Engineer: The target is ADP-ribose glycohydrolase OARD1 from Acroporidae: MDKKSTILGTKVTQKLCEKRGDLFSCSENESLAHCISADARMGKGIAVIFKKKFGGVDDIKSQGQKPGGVAILKRGERYVYYLVTKEKYFHKPTYKTLESSLVAMKEHCVSHGIISLSMPRIGCGLDGLQWPRVQNIIEEVFQDTDIRVTVYTL

The starting minibinder is: MPFTEEELIEEIRNLVRLLQMILEALEARARGEEPEVEGDYFNEQSFRDAAELRRRIIERMNQ

Modelled complex:
Amino acid sequence: MDKKSTILGTKVTQKLCEKRGDLFSCSENESLAHCISADARMGKGIAVIFKKKFGGVDDIKSQGQKPGGVAILKRGERYVYYLVTKEKYFHKPTYKTLESSLVAMKEHCVSHGIISLSMPRIGCGLDGLQWPRVQNIIEEVFQDTDIRVTVYTL
Amino acid sequence: MPFTEEELIEEIRNLVRLLQMILEALEARARGEEPEVEGDYFNEQSFRDAAELRRRIIERMNQ
């Protein structure tokens, strides 16, 4: 047990790793994720960049996802995941809705052969979730997969 | 349909959060910064959302 944990700890990033840099510097084949509200306002922070780069706001809205779901855009070979963690842009997400959205995304990744994802520290900052807890949730959701998760920080 | 003080507190926090978004947008304009396209919260819709929140808070206070 401890030796396996130590080996996985030495390669702790085989499932989840942190990388300093711009999220959008990743390969154009890399699937991406970030959090939104169900109203798809995407009016602040990294969500603005996702809207400018990938568009698709009407498509996202038409998917009708509620907190705990995920809206999905396909752009070439990659998927862009919009974790719907709150109803309105001025709401605060919960750990439960974040976990639900992550499960929905994981299921889509598995069924579509996605083996790596990149994302920011989702749900943190003004949304008020704490990164250690969010990191633990991500690791738990993806632990039964071979999907590599890369978390970008500046 | 009873509610808790915790639920009322969260509704008030939602209103504060929205007003802060509106205020920050206006402060950025005052500094001469261009608002982000389609994301500028100093707009009529944001104020409508604030009014609806206020209405819901008052309604729940009267229960």
């Amino acid at each position: 047990m401890d030796k396996k944990s130590t080996i996985l700890g030495t390669k702790v990033t085989q499932k989840l790793c942190e990388k300093r840099g711009d999220l959008f510097s990743c390969s154009e084949n890399e699937s991406l994720a970030h959090c939104i509200s169900a109203d798809a306002r995407m009016g602040k922070g990294i969500a603005v960049i996702f809207k400018k780069k990938f568009g698709g706001v009407d498509d996202i809205k038409s998917q009708g996802q509620k907190p705990g779901g995920v809206a999905i855009l396909k752009r070439g070979e990659r998927y862009v995941y919009y974790l719907v963690t709150k109803e309105k842009y001025f709401h605060k997400p919960t750990y439960k809705t974040l976990e639900s959205s992550l499960v929905a995304m994981k299921e889509h990744c598995v069924s579509h052969g996605i083996i790596s994802l990149s994302m920011p520290r989702i749900g943190c900052g003004l949304d008020g979730l704490q990164w250690p807890r969010v990191q633990n949730i991500i690791e738990e959701v993806f632990q039964d997969t071979d999907i590599r998760v890369t978390v970008y920080t500046l | 349909m009873p509610f808790t003080e915790e639920e009322l507190i969260e509704e008030i926090r939602n209103l504060v959060r929205l007003l802060q978004m509106i205020l920050e947008a206006l402060e950025a304009r005052a500094r001469g910064e261009e608002p982000e396209v389609e994301g500028d919260y100093f707009n009529e819709q944001s104020f409508r959302d604030a009014a609806e929140l206020r209405r819901r808070i008052i309604e729940r206070m009267n229960q």

Analyst: All structures and binding outcomes here are computational estimates, not measurements.

Engineer: Does p.Met21Leu make the binder stick better?

Analyst: Yes, predicted binding improves, and this design becomes the template. Like methionine, leucine in helix 1 rests against target Tyr89 and Phe90, but it also reaches Leu126. Its branched shape may fit this hydrophobic patch better.

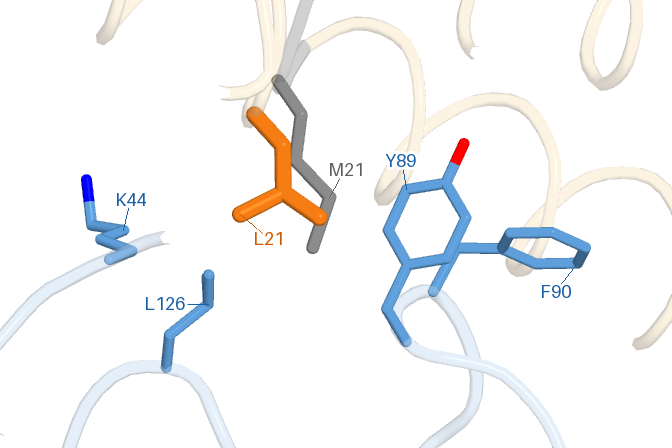
The p.Met21Leu site, old side chain gray and new orange, with target Lys44, Tyr89, Phe90 and Leu126 in blue. The close-ups each come from a single predicted structure, whose polar contacts are dashed; the text goes by what most predictions agree on, which may be fewer bonds.

Engineer: Evaluate the effect of p.Glu38Leu on affinity.

Analyst: No discernible effect is predicted, so the template stays. This loop position trades a glancing contact with target Lys51 for packing against Lys52, apparently an even exchange.

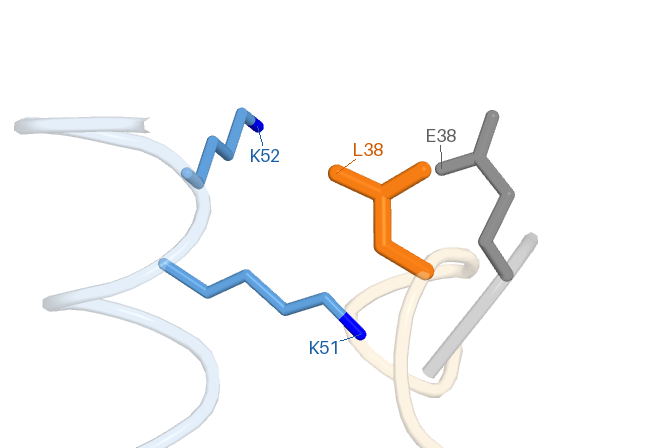
The p.Glu38Leu site with target Lys51 and Lys52.

Engineer: How does p.Leu21Phe + p.Tyr41Leu + p.Ser46Phe + p.Asp49Val rank against the template?

Analyst: Far below it, with no reliable binding mode predicted. All four original residues touch target Tyr89, with binder Ser46 and Asp49 hydrogen-bonding to it. Hydrophobic replacements would remove those bonds, but no single mutation can be blamed.

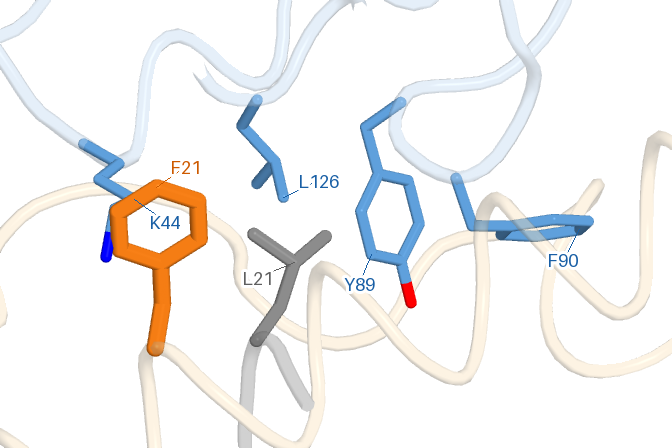
The p.Leu21Phe site, overlaid on the template's pose, with target Lys44, Tyr89, Phe90 and Leu126.

Engineer: Does p.Leu18Tyr + p.Glu24Gln + p.Asn43Met + p.Leu53Ile improve binding?

Analyst: No, predicted binding is far worse, and the binder's placement is uncertain. In the template, Leu18 and Leu53 lie against target Phe90, while Glu24 pairs with target Lys44. Altered packing and the lost charge could both contribute.

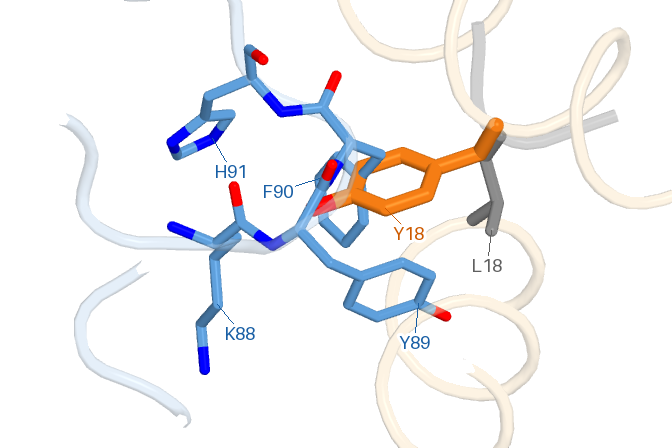
The p.Leu18Tyr site, overlaid on the template's pose, with target Lys88, Tyr89, Phe90 and His91.

Engineer: What does p.Asn43Asp do to affinity?

Analyst: Predicted affinity rises sharply, making this the template. The loop asparagine only grazes target Arg41, whereas aspartate, similar in size but negative, forms a salt bridge with it. That seems to outweigh losing binder Asp49's bridge to the same arginine and binder Leu21's contact with target Leu126.

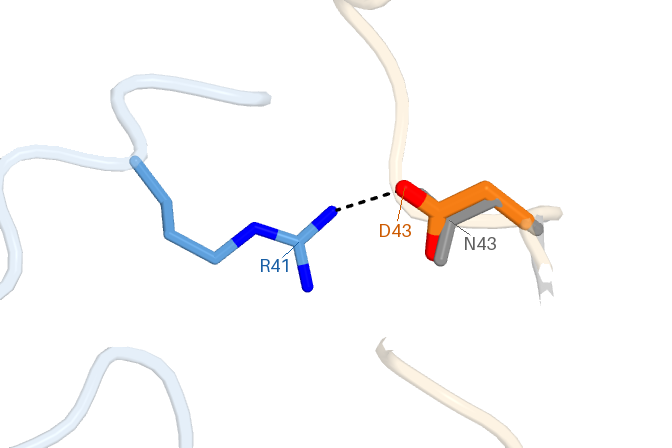
The p.Asn43Asp site with target Arg41.

Engineer: Where does p.Gln45Glu rank?

Analyst: Level with the template in predicted binding, so it is not kept. Glutamine in helix 2 brushes target Arg41 and Tyr89, while glutamate packs and forms a salt bridge with that arginine. With binder Asp43 already paired there, another acid may add little.

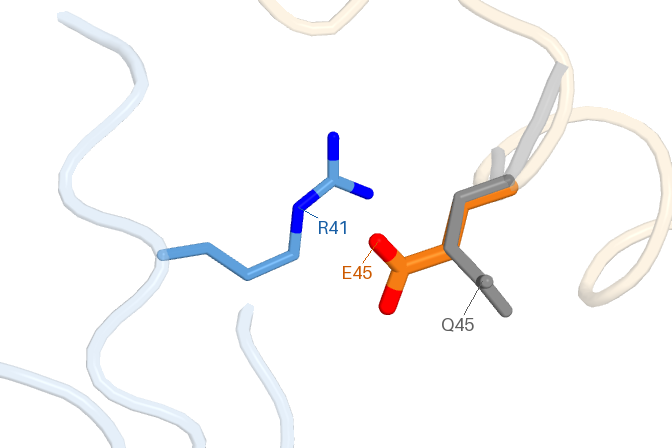
The p.Gln45Glu site with target Arg41.

Engineer: Does p.Leu26Ala + p.Gly39Asn + p.Asp40Glu + p.Gln45Glu strengthen binding?

Analyst: Yes, modelled binding improves, and all four enter the template. In the loop, Asn39 now leans on target Lys44. Glu40 replaces faint contacts with a backbone hydrogen bond to target Gly43, packing against Gly43 and Val48, and a salt bridge to Lys51. Binder Glu45 again pairs with target Arg41, and position 26 has no stable contact either way. The loop plausibly supplies the gain, though this design cannot apportion credit.

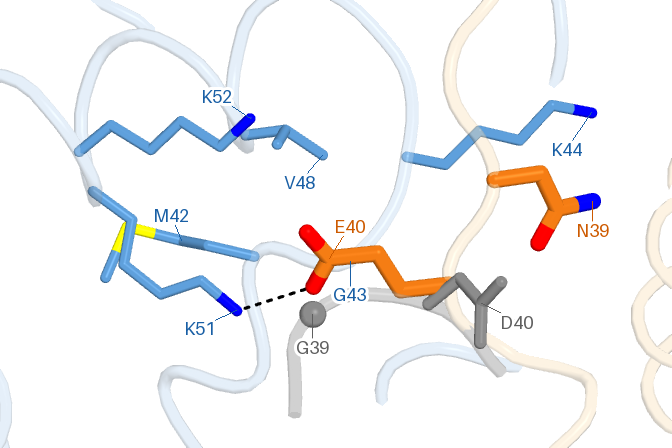
The p.Asp40Glu and p.Gly39Asn sites with target Gly43, Lys44, Val48 and Lys51.

Engineer: Evaluate p.Asn39Gln.

Analyst: Computed affinity decreases, so Asn39 stays. Glutamine only skims target Lys44, where asparagine packs, and binder Glu40 loses target Val48. The extra methylene may unsettle the loop's fit.

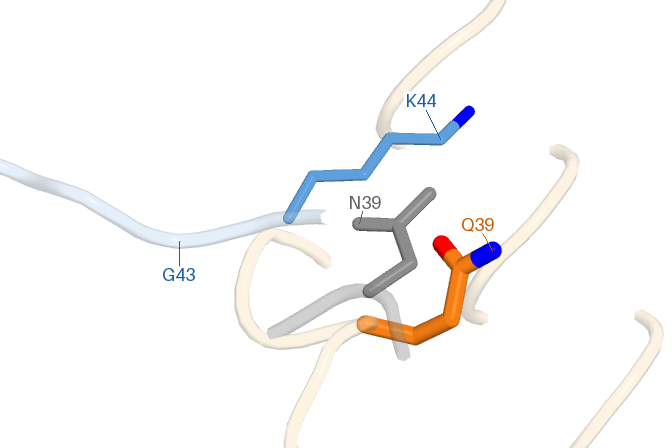
The p.Asn39Gln site with target Gly43 and Lys44.

Engineer: How should p.Tyr41Glu be ranked?

Analyst: Far below the template in the predictions. The binder's loop tyrosine nestles against target Arg41, Gly43, Lys44 and Tyr89, and hydrogen-bonds to the Gly43 backbone. Glutamate keeps only the Tyr89 contact, and binder Glu38 loses its backbone bond to target Gly45. Even beside basic residues, charge apparently cannot replace the ring.

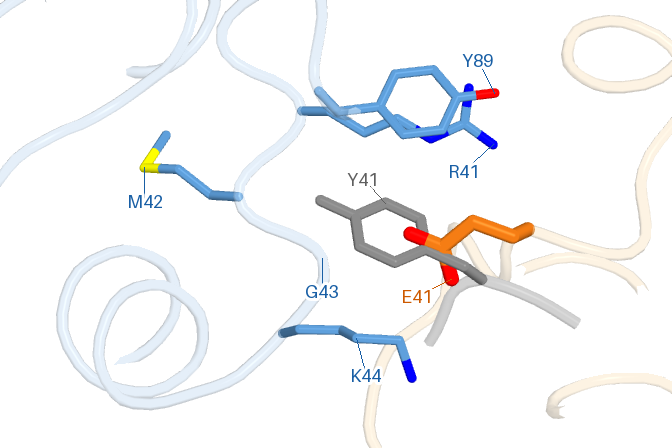
The p.Tyr41Glu site with target Arg41, Gly43, Lys44 and Tyr89.

Engineer: Does p.Glu40Asp help the binder stick?

Analyst: No, it is expected to bind worse. Aspartate makes a backbone hydrogen bond with target Arg41 but gives up Gly43, Val48 and the Lys51 salt bridge. The charge is unchanged, so glutamate's reach probably matters.

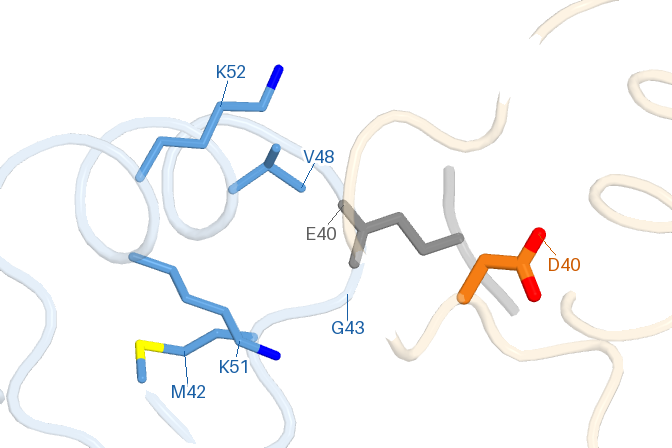
The p.Glu40Asp site with target Gly43, Val48 and Lys51.

Engineer: How does p.Asn14Val affect affinity?

Analyst: Predicted affinity drops steeply, with no trustworthy pose. Asn14 in helix 1 sits against target Phe90 and His91. Valine's beta-branching may suit the helix poorly, but the contacts alone do not explain so large a loss.

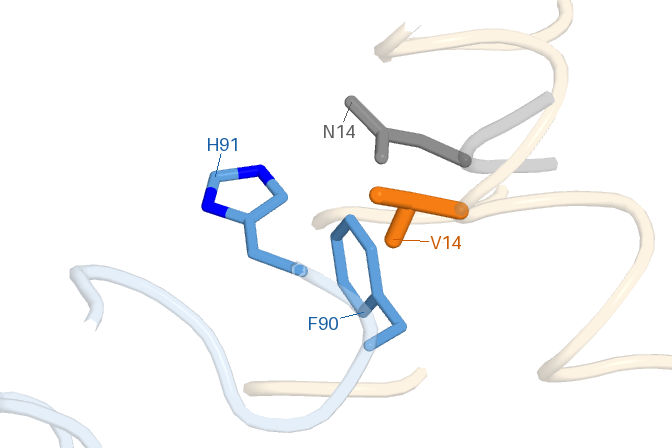
The p.Asn14Val site, overlaid on the template's pose, with target Phe90 and His91.

Engineer: Where does p.Val37Ile + p.Glu40Asp + p.Asp43Asn + p.Glu45Gln rank?

Analyst: Far below the template in computed binding. Binder position 37 leaves target Lys44, position 40 loses all steady contact, and positions 43 and 45 lose their salt bridges to target Arg41. Neutralizing both acids probably hurts, though the four effects are not separated.

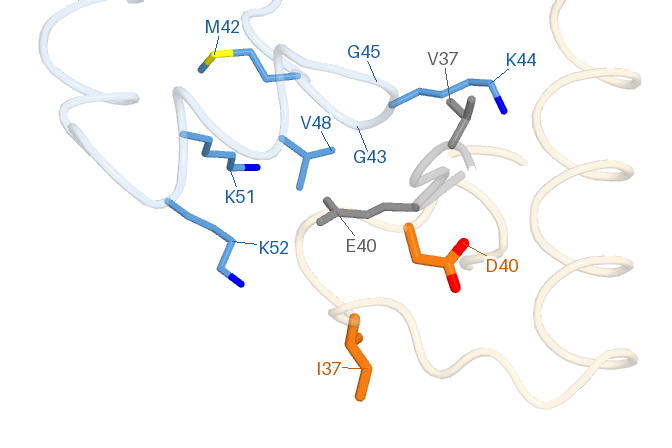
The p.Glu40Asp and p.Val37Ile sites with target Gly43, Lys44, Val48 and Lys51.

Engineer: Does p.Tyr41Asn improve binding?

Analyst: No, modelled binding is much worse. Asparagine holds none of tyrosine's contacts, the binder shifts, and the backbone bonds to target Gly43 and Gly45 disappear. This suggests the large ring anchors the whole loop.

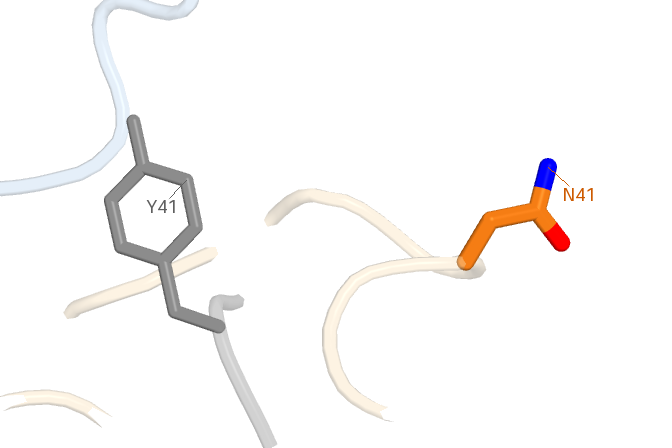
The p.Tyr41Asn site, with the old binder overlaid on the new pose.

Engineer: Evaluate p.Leu18Pro + p.Tyr41Leu + p.Asp49Pro + p.Leu53Glu.

Analyst: Expected affinity falls greatly, and no dependable complex emerges. Every replaced residue touches target Tyr89 or Phe90. A proline in each helix, a charge at a hydrophobic contact and the missing tyrosine are all plausible causes.

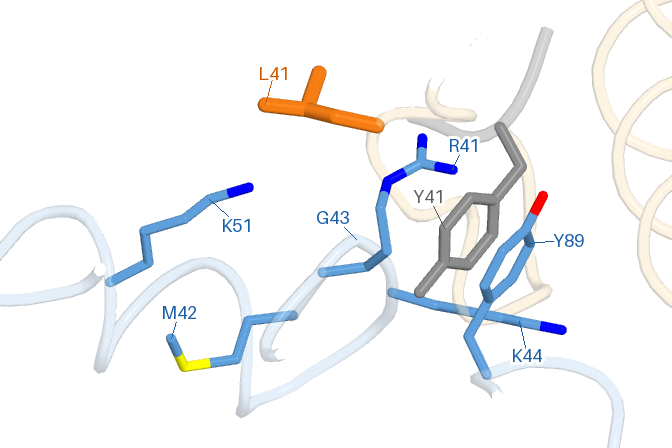
The p.Tyr41Leu site, overlaid on the template's pose, with target Arg41, Gly43, Lys44 and Tyr89.

Engineer: How does p.Leu18Phe + p.Leu21Gln + p.Glu38Asn + p.Glu40Gln compare with the template?

Analyst: It is predicted to rank far below, without a credible pose. The template's two leucines cover target Tyr89 and Phe90, and its two glutamates lie against target Val48. Disturbed packing and losing the salt bridge to target Lys51 may both count.

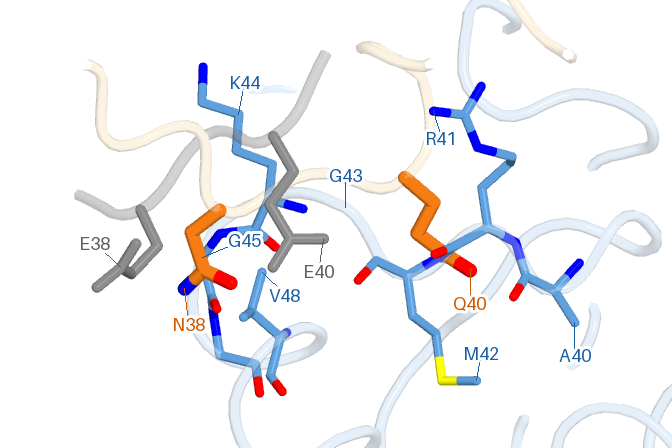
The p.Glu40Gln and p.Glu38Asn sites, overlaid on the template's pose, with target Gly43, Gly45 and Val48.

Engineer: Does p.Asp49Arg make binding tighter?

Analyst: No, predicted binding is far weaker. Arginine in helix 2 still touches target Tyr89 and Phe90, but lacks aspartate's hydrogen bond to Tyr89. It also brings a positive charge near target Lys88, probably causing repulsion.

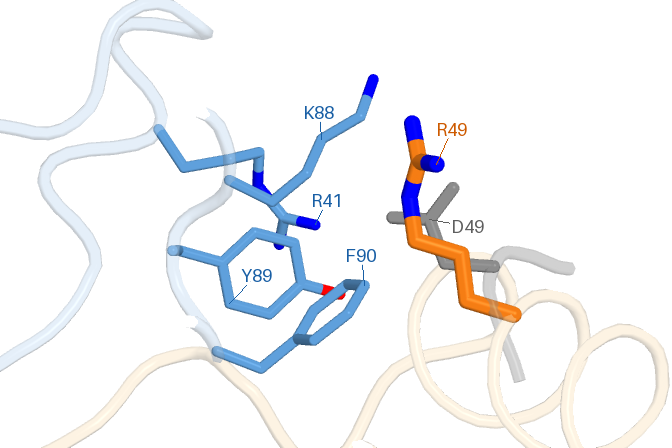
The p.Asp49Arg site with target Arg41, Lys88, Tyr89 and Phe90.

Engineer: What is the effect of p.Ser46Gln?

Analyst: Computed affinity decreases sharply. Glutamine in helix 2 keeps serine's hydrogen bond to target Tyr89 and adds packing there and on target Arg41. However, the binder moves, and its Val37 and Glu38 lose their contacts. The longer side chain seems to gain locally at the loop's expense.

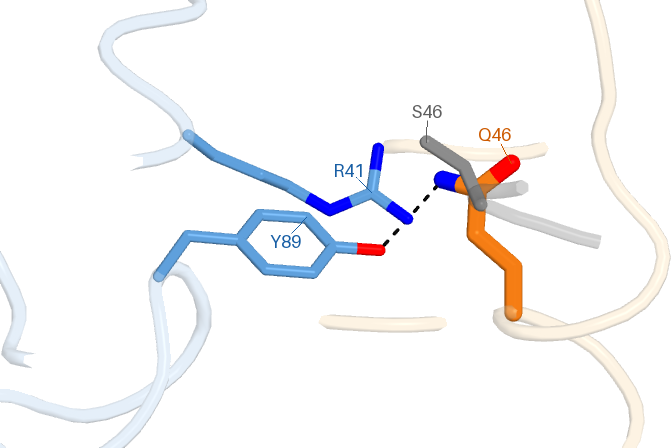
The p.Ser46Gln site with target Arg41 and Tyr89.

Engineer: Which design is best overall?

Analyst: The one carrying p.Met21Leu + p.Leu26Ala + p.Gly39Asn + p.Asp40Glu + p.Asn43Asp + p.Gln45Glu. It is predicted to bind far better than the start, with a confidently modelled interface: MPFTEEELIEEIRNLVRLLQLILEAAEARARGEEPEVENEYFDEESFRDAAELRRRIIERMNQ

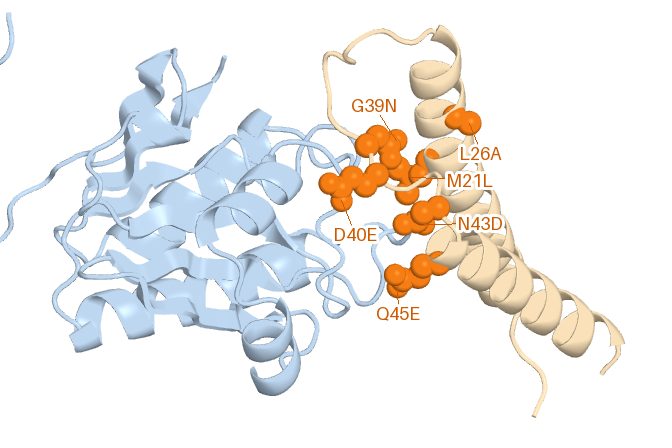
The final complex, target pale blue and binder pale orange, with side chains that differ from the start as orange spheres.

Engineer: What does this target want from a binder?

Analyst: The predictions favor two helices cradling target Tyr89 and Phe90. On the binder, that means leucine at 21, asparagine at 14, a small hydrogen-bonding serine at 46 and aspartate at 49. Leucines at 18 and 53 complete the patch, though neither is varied alone.

They also favor an acidic binder loop lying along the target's basic surface, with backbone bonds to target Gly43 and Gly45. The binder's aromatic Tyr41 appears to anchor it, alongside a compact Asn39, a Glu40 long enough to reach target Lys51, and an Asp43 facing target Arg41. Another acid at binder position 45 adds nothing evident by itself.

In the binder, the predictions disfavor replacing the ring at 41, shortening 40, lengthening 39 or 46, valine at 14 and positive charge at 49. Extra local contacts are no guarantee of better predicted binding, especially when the loop loses its hold.